Engineer: The target is a DUF3942 domain-containing protein from Domibacillus, possibly just one domain of it: MEEWKSLLVERVSNIITSKRTTNFEEAALLFEMRFNMLTTEIVEKDASVIKIDRYDGKGASFSILHYQLDLLKTDKAIEVRIGTESNLETIAEVRFENGFAVVEVNTVNKKHYLSEKSIDALFKKAFSVLTKE

The starting binder is a nanobody, numbered sequentially rather than by an antibody scheme: QVQLVESGGGLVQPGRSLRLSCAASGYSFIINRMAWYRQAPGKQRELVASIFGKDRTDYADSVKGRFTISRDNGKNTVYLQMNSLKPEDTAVYYCNVFSGVYWGQGTQVTVSS

Predicted complex (target, then binder):
């Protein structure tokens, strides 16, 4: 019962977030908010290792040390790129379809609502190199 | 759902000081970046100062050495200490979070003899 209620809340919340996200600026805001929460304890220790750049409706960059996740607005989609400044790879796209923001991850060709959970997964991919031994 | 409330504006003579305050509410997490912008009549909003974390700050060239941004440790409250005010500083001052997305209502600063 509690597990079913948690899943219901999660899935409805993902739908709500996706429907409220209608353009690049709103998507970038959601990414920035998730990045803020991810990095709060790091910023408390040393803010100089964290960087956020916004490029006036065209792009955004979220960095920990030399690794980053970038958003790039194109005519058709928002590309999600990860890696280092000199070596970025597109791993997903955000598209606005039927009144929803959706994420398509390139390697599995599956679509998800753009949500806190799907954004956290993208940041995990971008920064998992820092957690490997 | 973030709400921003600015205060501390007023009418002052050139050379005087003002201290602006802004409290952000609506989330239970510490906002890493908080900023002050200003907008004079007929002009676009411009960044005045920003703070990232506890002490990483940036200032517009026109206010360096005169203005100081600061925040309460562990809280979502930001301040702008404005010293040696000039008529050119006359503007509505806005608190901002999340790289220019959430804005307060603004507080008027007027520097006039």
């Amino acid at each position: 019962m509690e597990e079913w209620k948690s899943l219901l809340v999660e899935r409805v919340s993902n739908i709500i977030t996706s429907k409220r996200t209608t353009n690049f600026e709103e998507a970038a805001l959601l990414f920035e908010m998730r990045f803020n929460m991810l990095t709060t304890e790091i910023v408390e220790k040393d803010a100089s290792v964290i960087k956020i750049d916004r490029y006036d409706g065209k792009g955004a960059s979220f960095s920990i040390l030399h690794y980053q996740l970038d958003l790039l607005k194109t005519d058709k989609a928002i590309e999600v790129r990860i890696g280092t400044e000199s070596n970025l790879e597109t791993i997903a796209e955000v598209r606005f379809e039927n009144g929803f923001a959706v994420v398509e991850v390139n390697t599995v060709n599956k679509k998800h609502y753009l949500s806190e959970k799907s954004i956290d997964a993208l940041f995990k991919k971008a920064f998992s190199v820092l957690t490997k031994e | 759902q973030v709400q921003l409330v600015e205060s501390g504006g007023g009418l002052v003579q050139p050379g005087r000081s003002l201290r602006l305050s802004c409290a952000a509410s609506g989330y239970s997490f510490i906002i890493n970046r908080m900023a002050w912008y200003r907008q004079a009549p007929g002009k676009q909003r411009e960044l005045v100062a920003s703070i990232f974390g506890k002490d990483r700050t940036d200032y517009a060239d026109s206010v360096k050495g005169r203005f100081t941004i600061s925040r309460d440790n562990g809280k979502n409250t930001v301040y702008l200490q404005m010293n040696s005010l000039k008529p050119e500083d006359t503007a509505v001052y806005y608190c901002n979070v999340f790289s220019g997305v959430y804005w307060g209502q603004g507080t008027q600063v007027t520097v006039s003899s």

Where does it sit?

Analyst: Along a helical stretch of the target, from Leu29 to Ser48, and against neighbouring strand residues Ile50, Ile52 and Arg54. All structures and binding changes here are computed predictions, not measurements.

The binder's CDR1 meets the middle of that stretch, around target Asn36. CDR2 covers the end near target Ala47, and CDR3 the end near target Leu29.

Engineer: Assume the first round introduces N32T and F52S into the binder. Is binding predicted to drop?

Analyst: Yes, it's predicted to drop sharply. Binder Asn32 hydrogen-bonds to target Asn36 and Thr39, while binder Phe52 covers a hydrophobic patch of target Val43, Ala47, Ile50 and Ile52. The variant has no reliable pose. Both shorter side chains may fall short of their partners, but their effects can't be separated. The starting design remains the current lead.

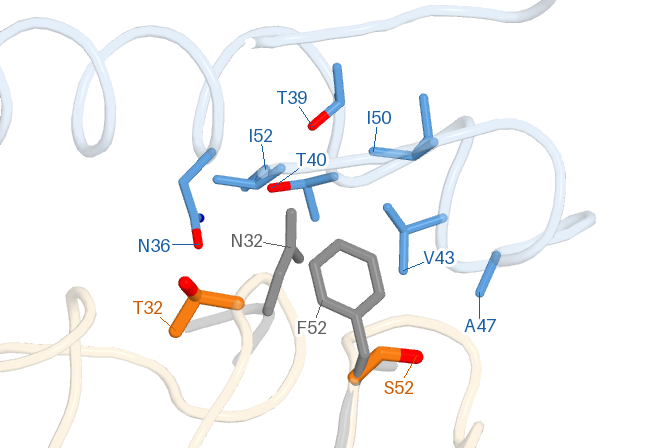
N32T and F52S overlaid on the earlier pose, with old side chains gray, new ones orange, and target residues, including Asn36, Thr39 and Val43, blue. Each close-up shows one of several predicted models, with close polar atoms joined by dashes; the text follows the consensus of the predictions, so the two can differ.

Engineer: Any binding benefit from F98K?

Analyst: None, it's a large predicted liability. Binder Phe98, in CDR3, lies against target Leu29, Glu32, Met33 and Asn36. With lysine, the binder can't be placed confidently. Even with target Glu32 nearby, a flexible, charged chain seems a poor substitute for the ring.

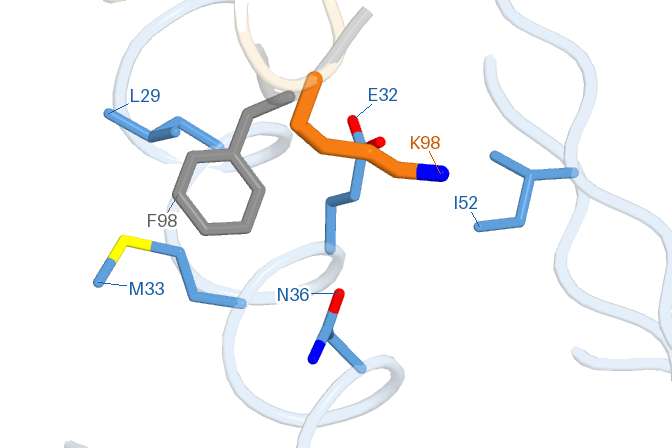
F98K overlaid on the earlier pose, beside target Leu29, Glu32, Met33 and Asn36.

Engineer: Consider F29M with F98Y. Does the pair raise, lower, or preserve binding?

Analyst: It lowers predicted binding greatly. In CDR1, binder Phe29 rests on target Asn36 and Met37, and methionine keeps only Met37. Binder Tyr98 retains the phenylalanine's partners, though its hydroxyl may be costly to bury. Either swap could be responsible.

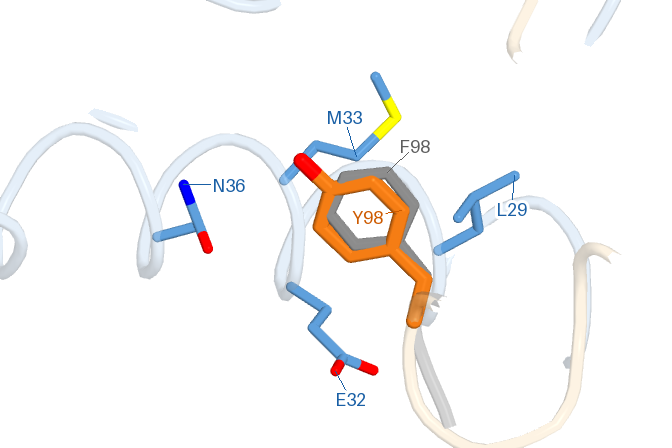
F98Y with target Leu29, Glu32, Met33 and Asn36.

Engineer: Does F52M leave binding unchanged?

Analyst: Yes, about unchanged in the prediction. This CDR2 methionine keeps target Val43 and Ala47 but loses Ile50 and Ile52. Meanwhile, binder Asn32 gains a hydrogen bond to target Thr40, and binder Arg56 settles against target Ser48, which may compensate. The swap isn't carried forward.

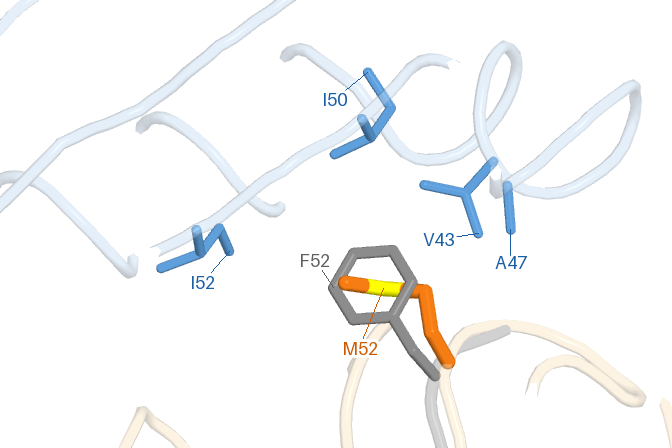
F52M with target Val43, Ala47, Ile50 and Ile52.

Engineer: Is a variant with F98H and Y102H worth synthesizing if my goal is tighter binding?

Analyst: No, it's predicted to bind far worse. Binder Phe98 and Tyr102 both touch target Leu29, and the histidine variant has no dependable pose. Smaller, more polar rings probably suit that hydrophobic surface poorly, though neither swap is isolated.

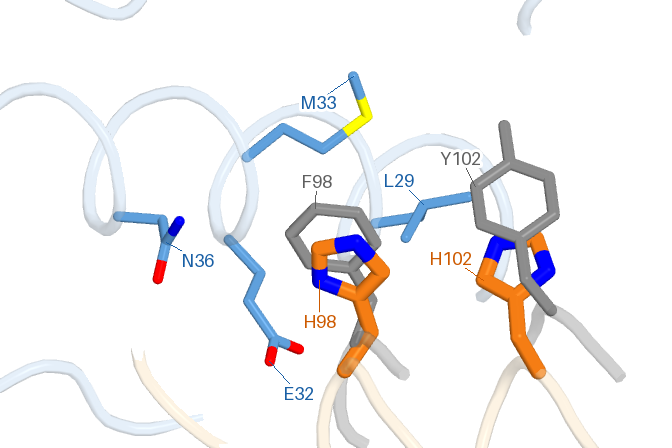
F98H and Y102H with target Leu29, Glu32, Met33 and Asn36.

Engineer: Assume S99E were introduced. Is binding predicted to drop?

Analyst: Yes, it's predicted to drop. Binder Ser99, in CDR3, hydrogen-bonds to target Glu32 and leans on target Arg54. Glutamate keeps the arginine contact but loses the bond, plausibly because it replaces a donor with a negative charge beside another one.

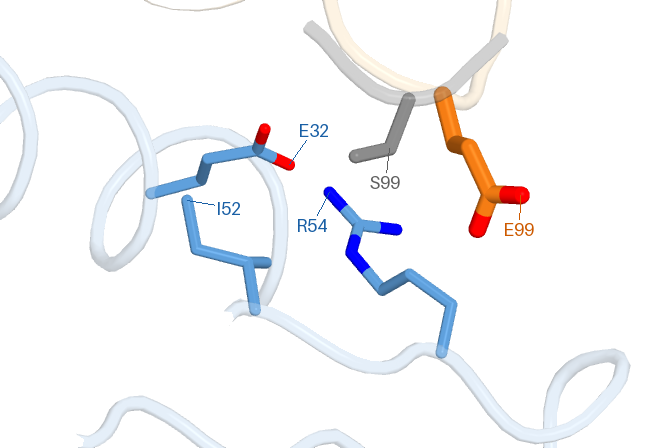
S99E with target Glu32, Ile52 and Arg54.

Engineer: Any binding benefit from F29V with I31T?

Analyst: None, the predicted loss is large, and the pose becomes uncertain. Binder Ile31 only grazes target Asn36, whereas binder Phe29 lies against target Asn36 and Met37. Valine may be too short to replace the ring, but threonine could also unsettle CDR1.

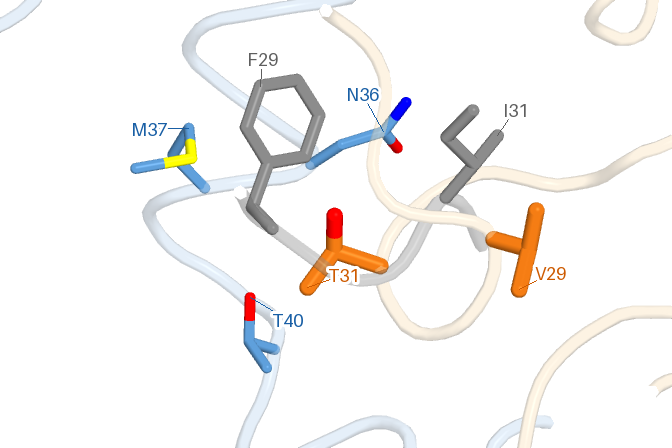
F29V and I31T with target Asn36, Met37 and Thr40.

Engineer: Consider N32Q. Does it raise, lower, or preserve binding?

Analyst: It lowers predicted binding steeply. Binder Asn32 makes backbone-mediated hydrogen bonds with target Asn36, bonds to target Thr39 and touches target Val43. Glutamine offers the same amide, yet yields no trustworthy pose. Its extra methylene probably pushes that amide out of register.

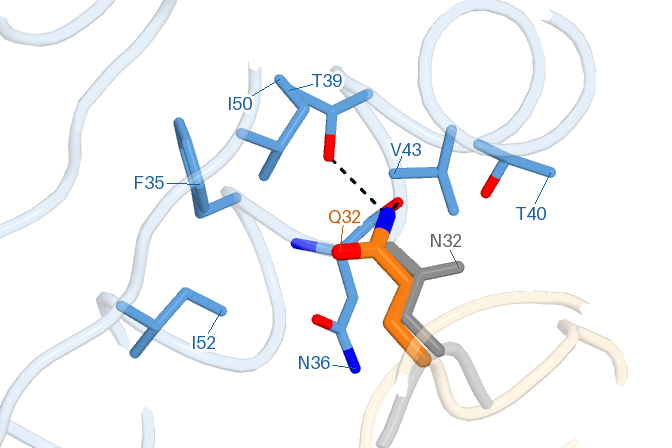
N32Q with target residues including Asn36, Thr39, Thr40 and Val43.

Engineer: Does Y27W with R56L leave binding unchanged?

Analyst: No, predicted binding goes up. In CDR1, binder Tyr27 rests on target Met33, which tryptophan hardly reaches. In CDR2, binder Arg56 hydrogen-bonds to the target backbone at Ala47 and Ile50, while leucine instead nestles against Ala47 and Ser48. Binder Asn32 also gains a bond to target Thr40.

Leucine may cover that helix end without the cost of stripping water from a charge, but neither swap can take sole credit. Both enter the current lead.

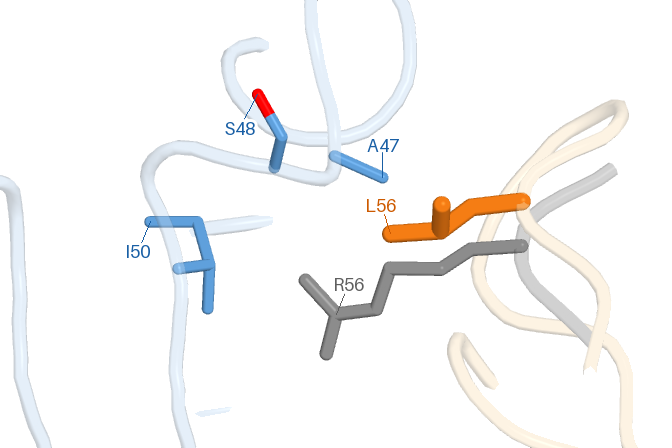
R56L with target Ala47, Ser48 and Ile50.

Engineer: Is V101S, added to that lead, worth synthesizing for tighter binding?

Analyst: Yes, likely worth it, as predicted binding improves. Serine at this CDR3 position touches target Leu29 just as valine does, and binder Asn32 now also presses against target Thr40. The local contacts don't explain the gain, though the binder may seat a little differently. The current lead now carries Y27W, R56L and V101S.

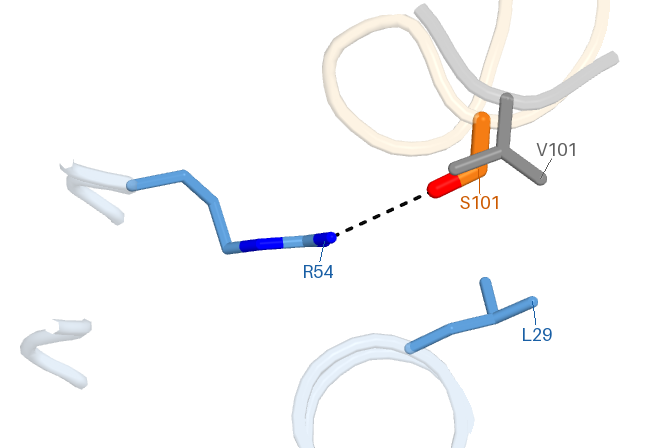
V101S with target Leu29 and Arg54.

Engineer: Assume the next round introduces S99G. Is binding predicted to drop?

Analyst: Yes, a drop is predicted. Without the serine hydroxyl, the hydrogen bond to target Glu32 disappears, and glycine merely brushes target Glu32 and Arg54. Binder Tyr102 picks up target Met33, but binder Asn32 loses its packing against target Thr40. Glycine may also loosen the loop.

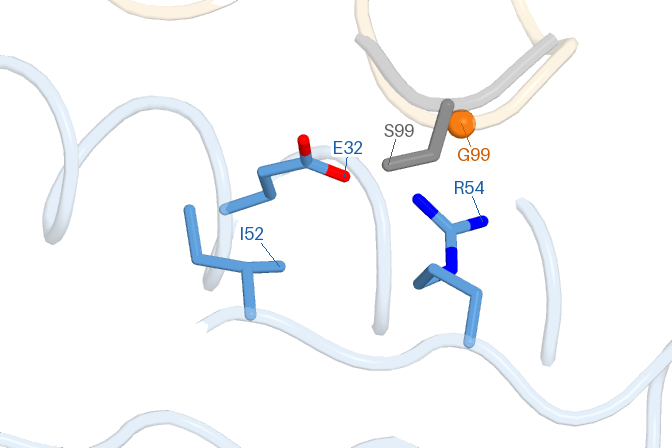
S99G with target Glu32, Ile52 and Arg54.

Engineer: Any binding benefit from F29Y with S101N?

Analyst: None, the pair is a predicted liability. In the current lead, binder Phe29 reaches target Met33 as well as Asn36 and Met37, and tyrosine loses Met33. Binder Asn101 scarcely meets target Leu29, and binder Asn32 no longer packs against target Thr40. Thinner packing may explain the loss, with either swap contributing.

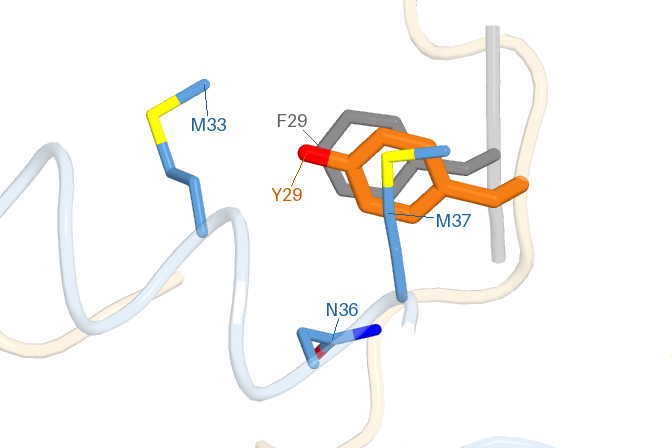
F29Y with target Met33, Asn36 and Met37.

Engineer: Consider R33K with S99Y. Do they raise, lower, or preserve binding?

Analyst: They lower it in the prediction. Binder Arg33, in CDR1, only skims target Asn36 and Ile52, and lysine skims just Asn36. Binder Tyr99 lies against target Arg54 and Asp56, hydrogen-bonding to the former's backbone and to Asp56, but gives up the bond to target Glu32. The new contacts may not repay that loss, or lysine may carry its own cost.

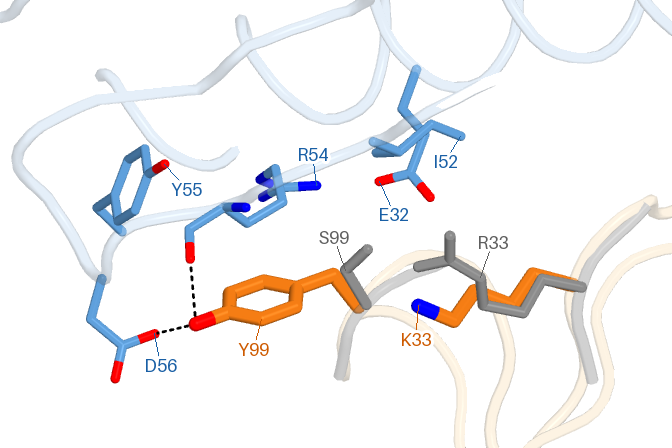
S99Y and R33K with target residues including Glu32, Arg54 and Asp56.

Engineer: Does F29M with I31L leave binding unchanged?

Analyst: No, predicted binding falls a long way, and no convincing pose emerges. Binder Ile31 is marginal to the interface, so losing the binder's Phe29 ring from target Met33, Asn36 and Met37 is a plausible cause. An effect of leucine on loop shape can't be excluded.

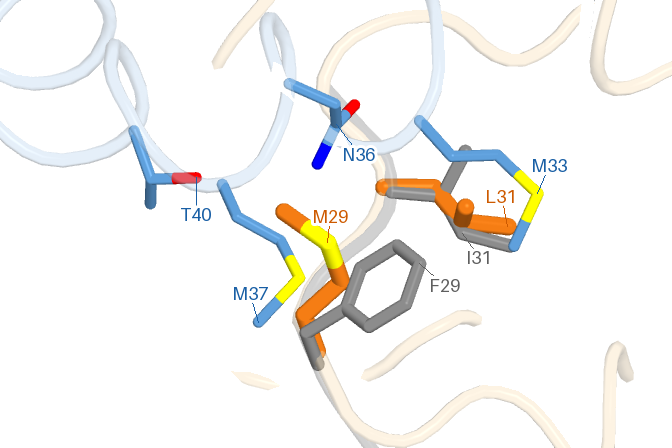
F29M and I31L overlaid on the earlier pose, beside target Met33, Asn36, Met37 and Thr40.

Engineer: Is the F98L variant worth synthesizing if I want tighter binding?

Analyst: No, it's expected to bind worse. Leucine keeps target Leu29, Glu32 and Met33 but misses Asn36. Binder Asn32 also loses its bond to the backbone of target Asn36, along with its bond and packing at target Thr40. Hydrophobicity alone seems insufficient, and the ring's reach may help seat CDR1.

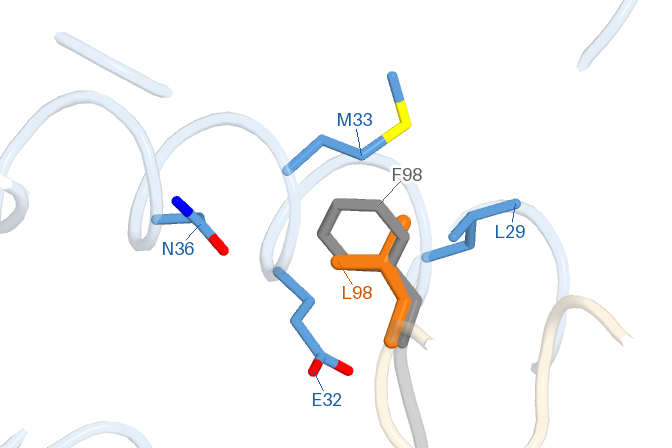
F98L with target Leu29, Glu32, Met33 and Asn36.

Engineer: Assume F29I were introduced. Is binding predicted to drop?

Analyst: Yes, it's predicted to drop heavily, leaving no reliable pose. This round isolates binder position 29. Isoleucine is hydrophobic too, but its branched shape presumably can't reproduce a flat ring lying across target Met33, Asn36 and Met37.

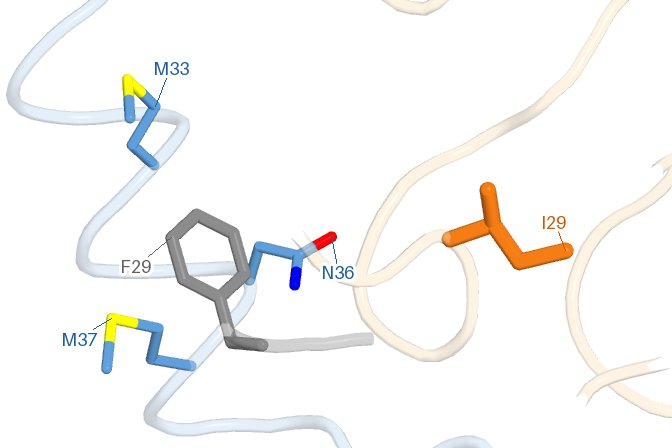
F29I overlaid on the earlier pose, beside target Met33, Asn36 and Met37.

Engineer: Any binding benefit from N32Q on the current lead?

Analyst: None, it's a predicted liability, though milder than on the starting design. Binder Gln32 keeps its backbone bond to target Asn36, a bond to Thr40 and packing against Asn36 and Val43. It loses the bonds to target Thr39 and the Asn36 backbone, plus the Thr40 packing.

Elsewhere, the backbone of binder Phe98 bonds to target Arg54, and binder Tyr102 reaches target Met33. Those gains apparently don't replace asparagine's closer fit.

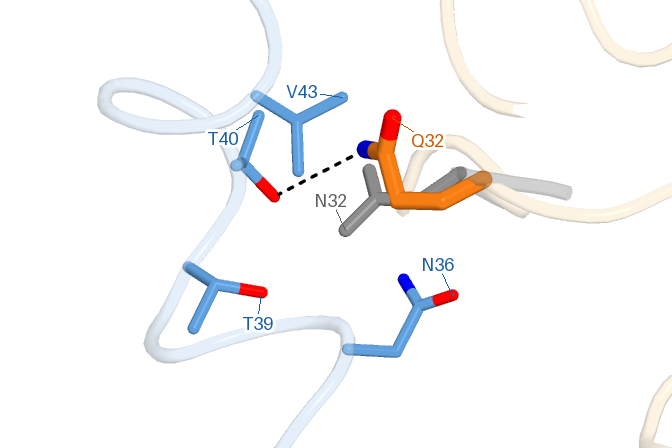
N32Q with target Asn36, Thr39, Thr40 and Val43.

Engineer: Which design comes out best overall?

Analyst: The one carrying Y27W, R56L and V101S. It is predicted to bind far better than the start, with a confidently modelled interface. Its sequence is: QVQLVESGGGLVQPGRSLRLSCAASGWSFIINRMAWYRQAPGKQRELVASIFGKDLTDYADSVKGRFTISRDNGKNTVYLQMNSLKPEDTAVYYCNVFSGSYWGQGTQVTVSS

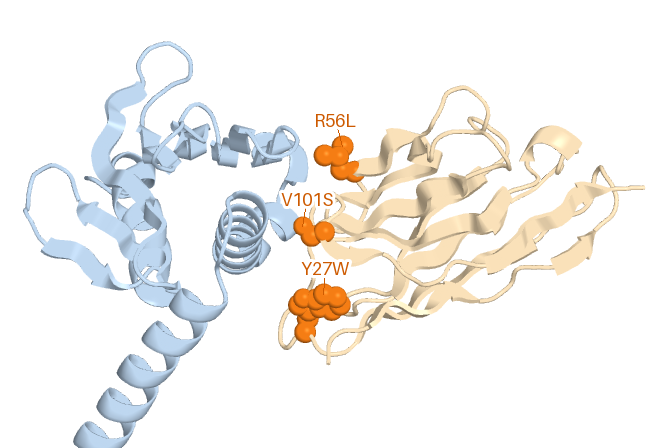
The whole final complex, with the target pale blue, the binder pale orange, and side chains that differ from the start as orange spheres.

Engineer: So what does this target want from a binder?

Analyst: The predictions favor a close fit around target Asn36. Binder Asn32 supplies a short amide that bonds there and to target Thr39 and Thr40, while the backbone of binder Ile30 also bonds to Asn36. Binder Phe29 and Phe98 lay flat, nonpolar rings over the target helix from Leu29 to Met37. Binder Ser99 offers a small hydrogen-bond donor to target Glu32.

Toward the edges, they favor a hydrophobic side chain at binder position 52 over target Val43 and Ala47, where phenylalanine and methionine do about equally well. They also favor Leu56 and Trp27 as a pair in the binder, and serine over valine at position 101, which joins binder Tyr102 against target Leu29.

They argue against replacing the binder's phenylalanine at 29 or 98, lengthening Asn32, or putting an acid or glycine at 99. The predicted gains come from adjusting the rim while leaving that core intact.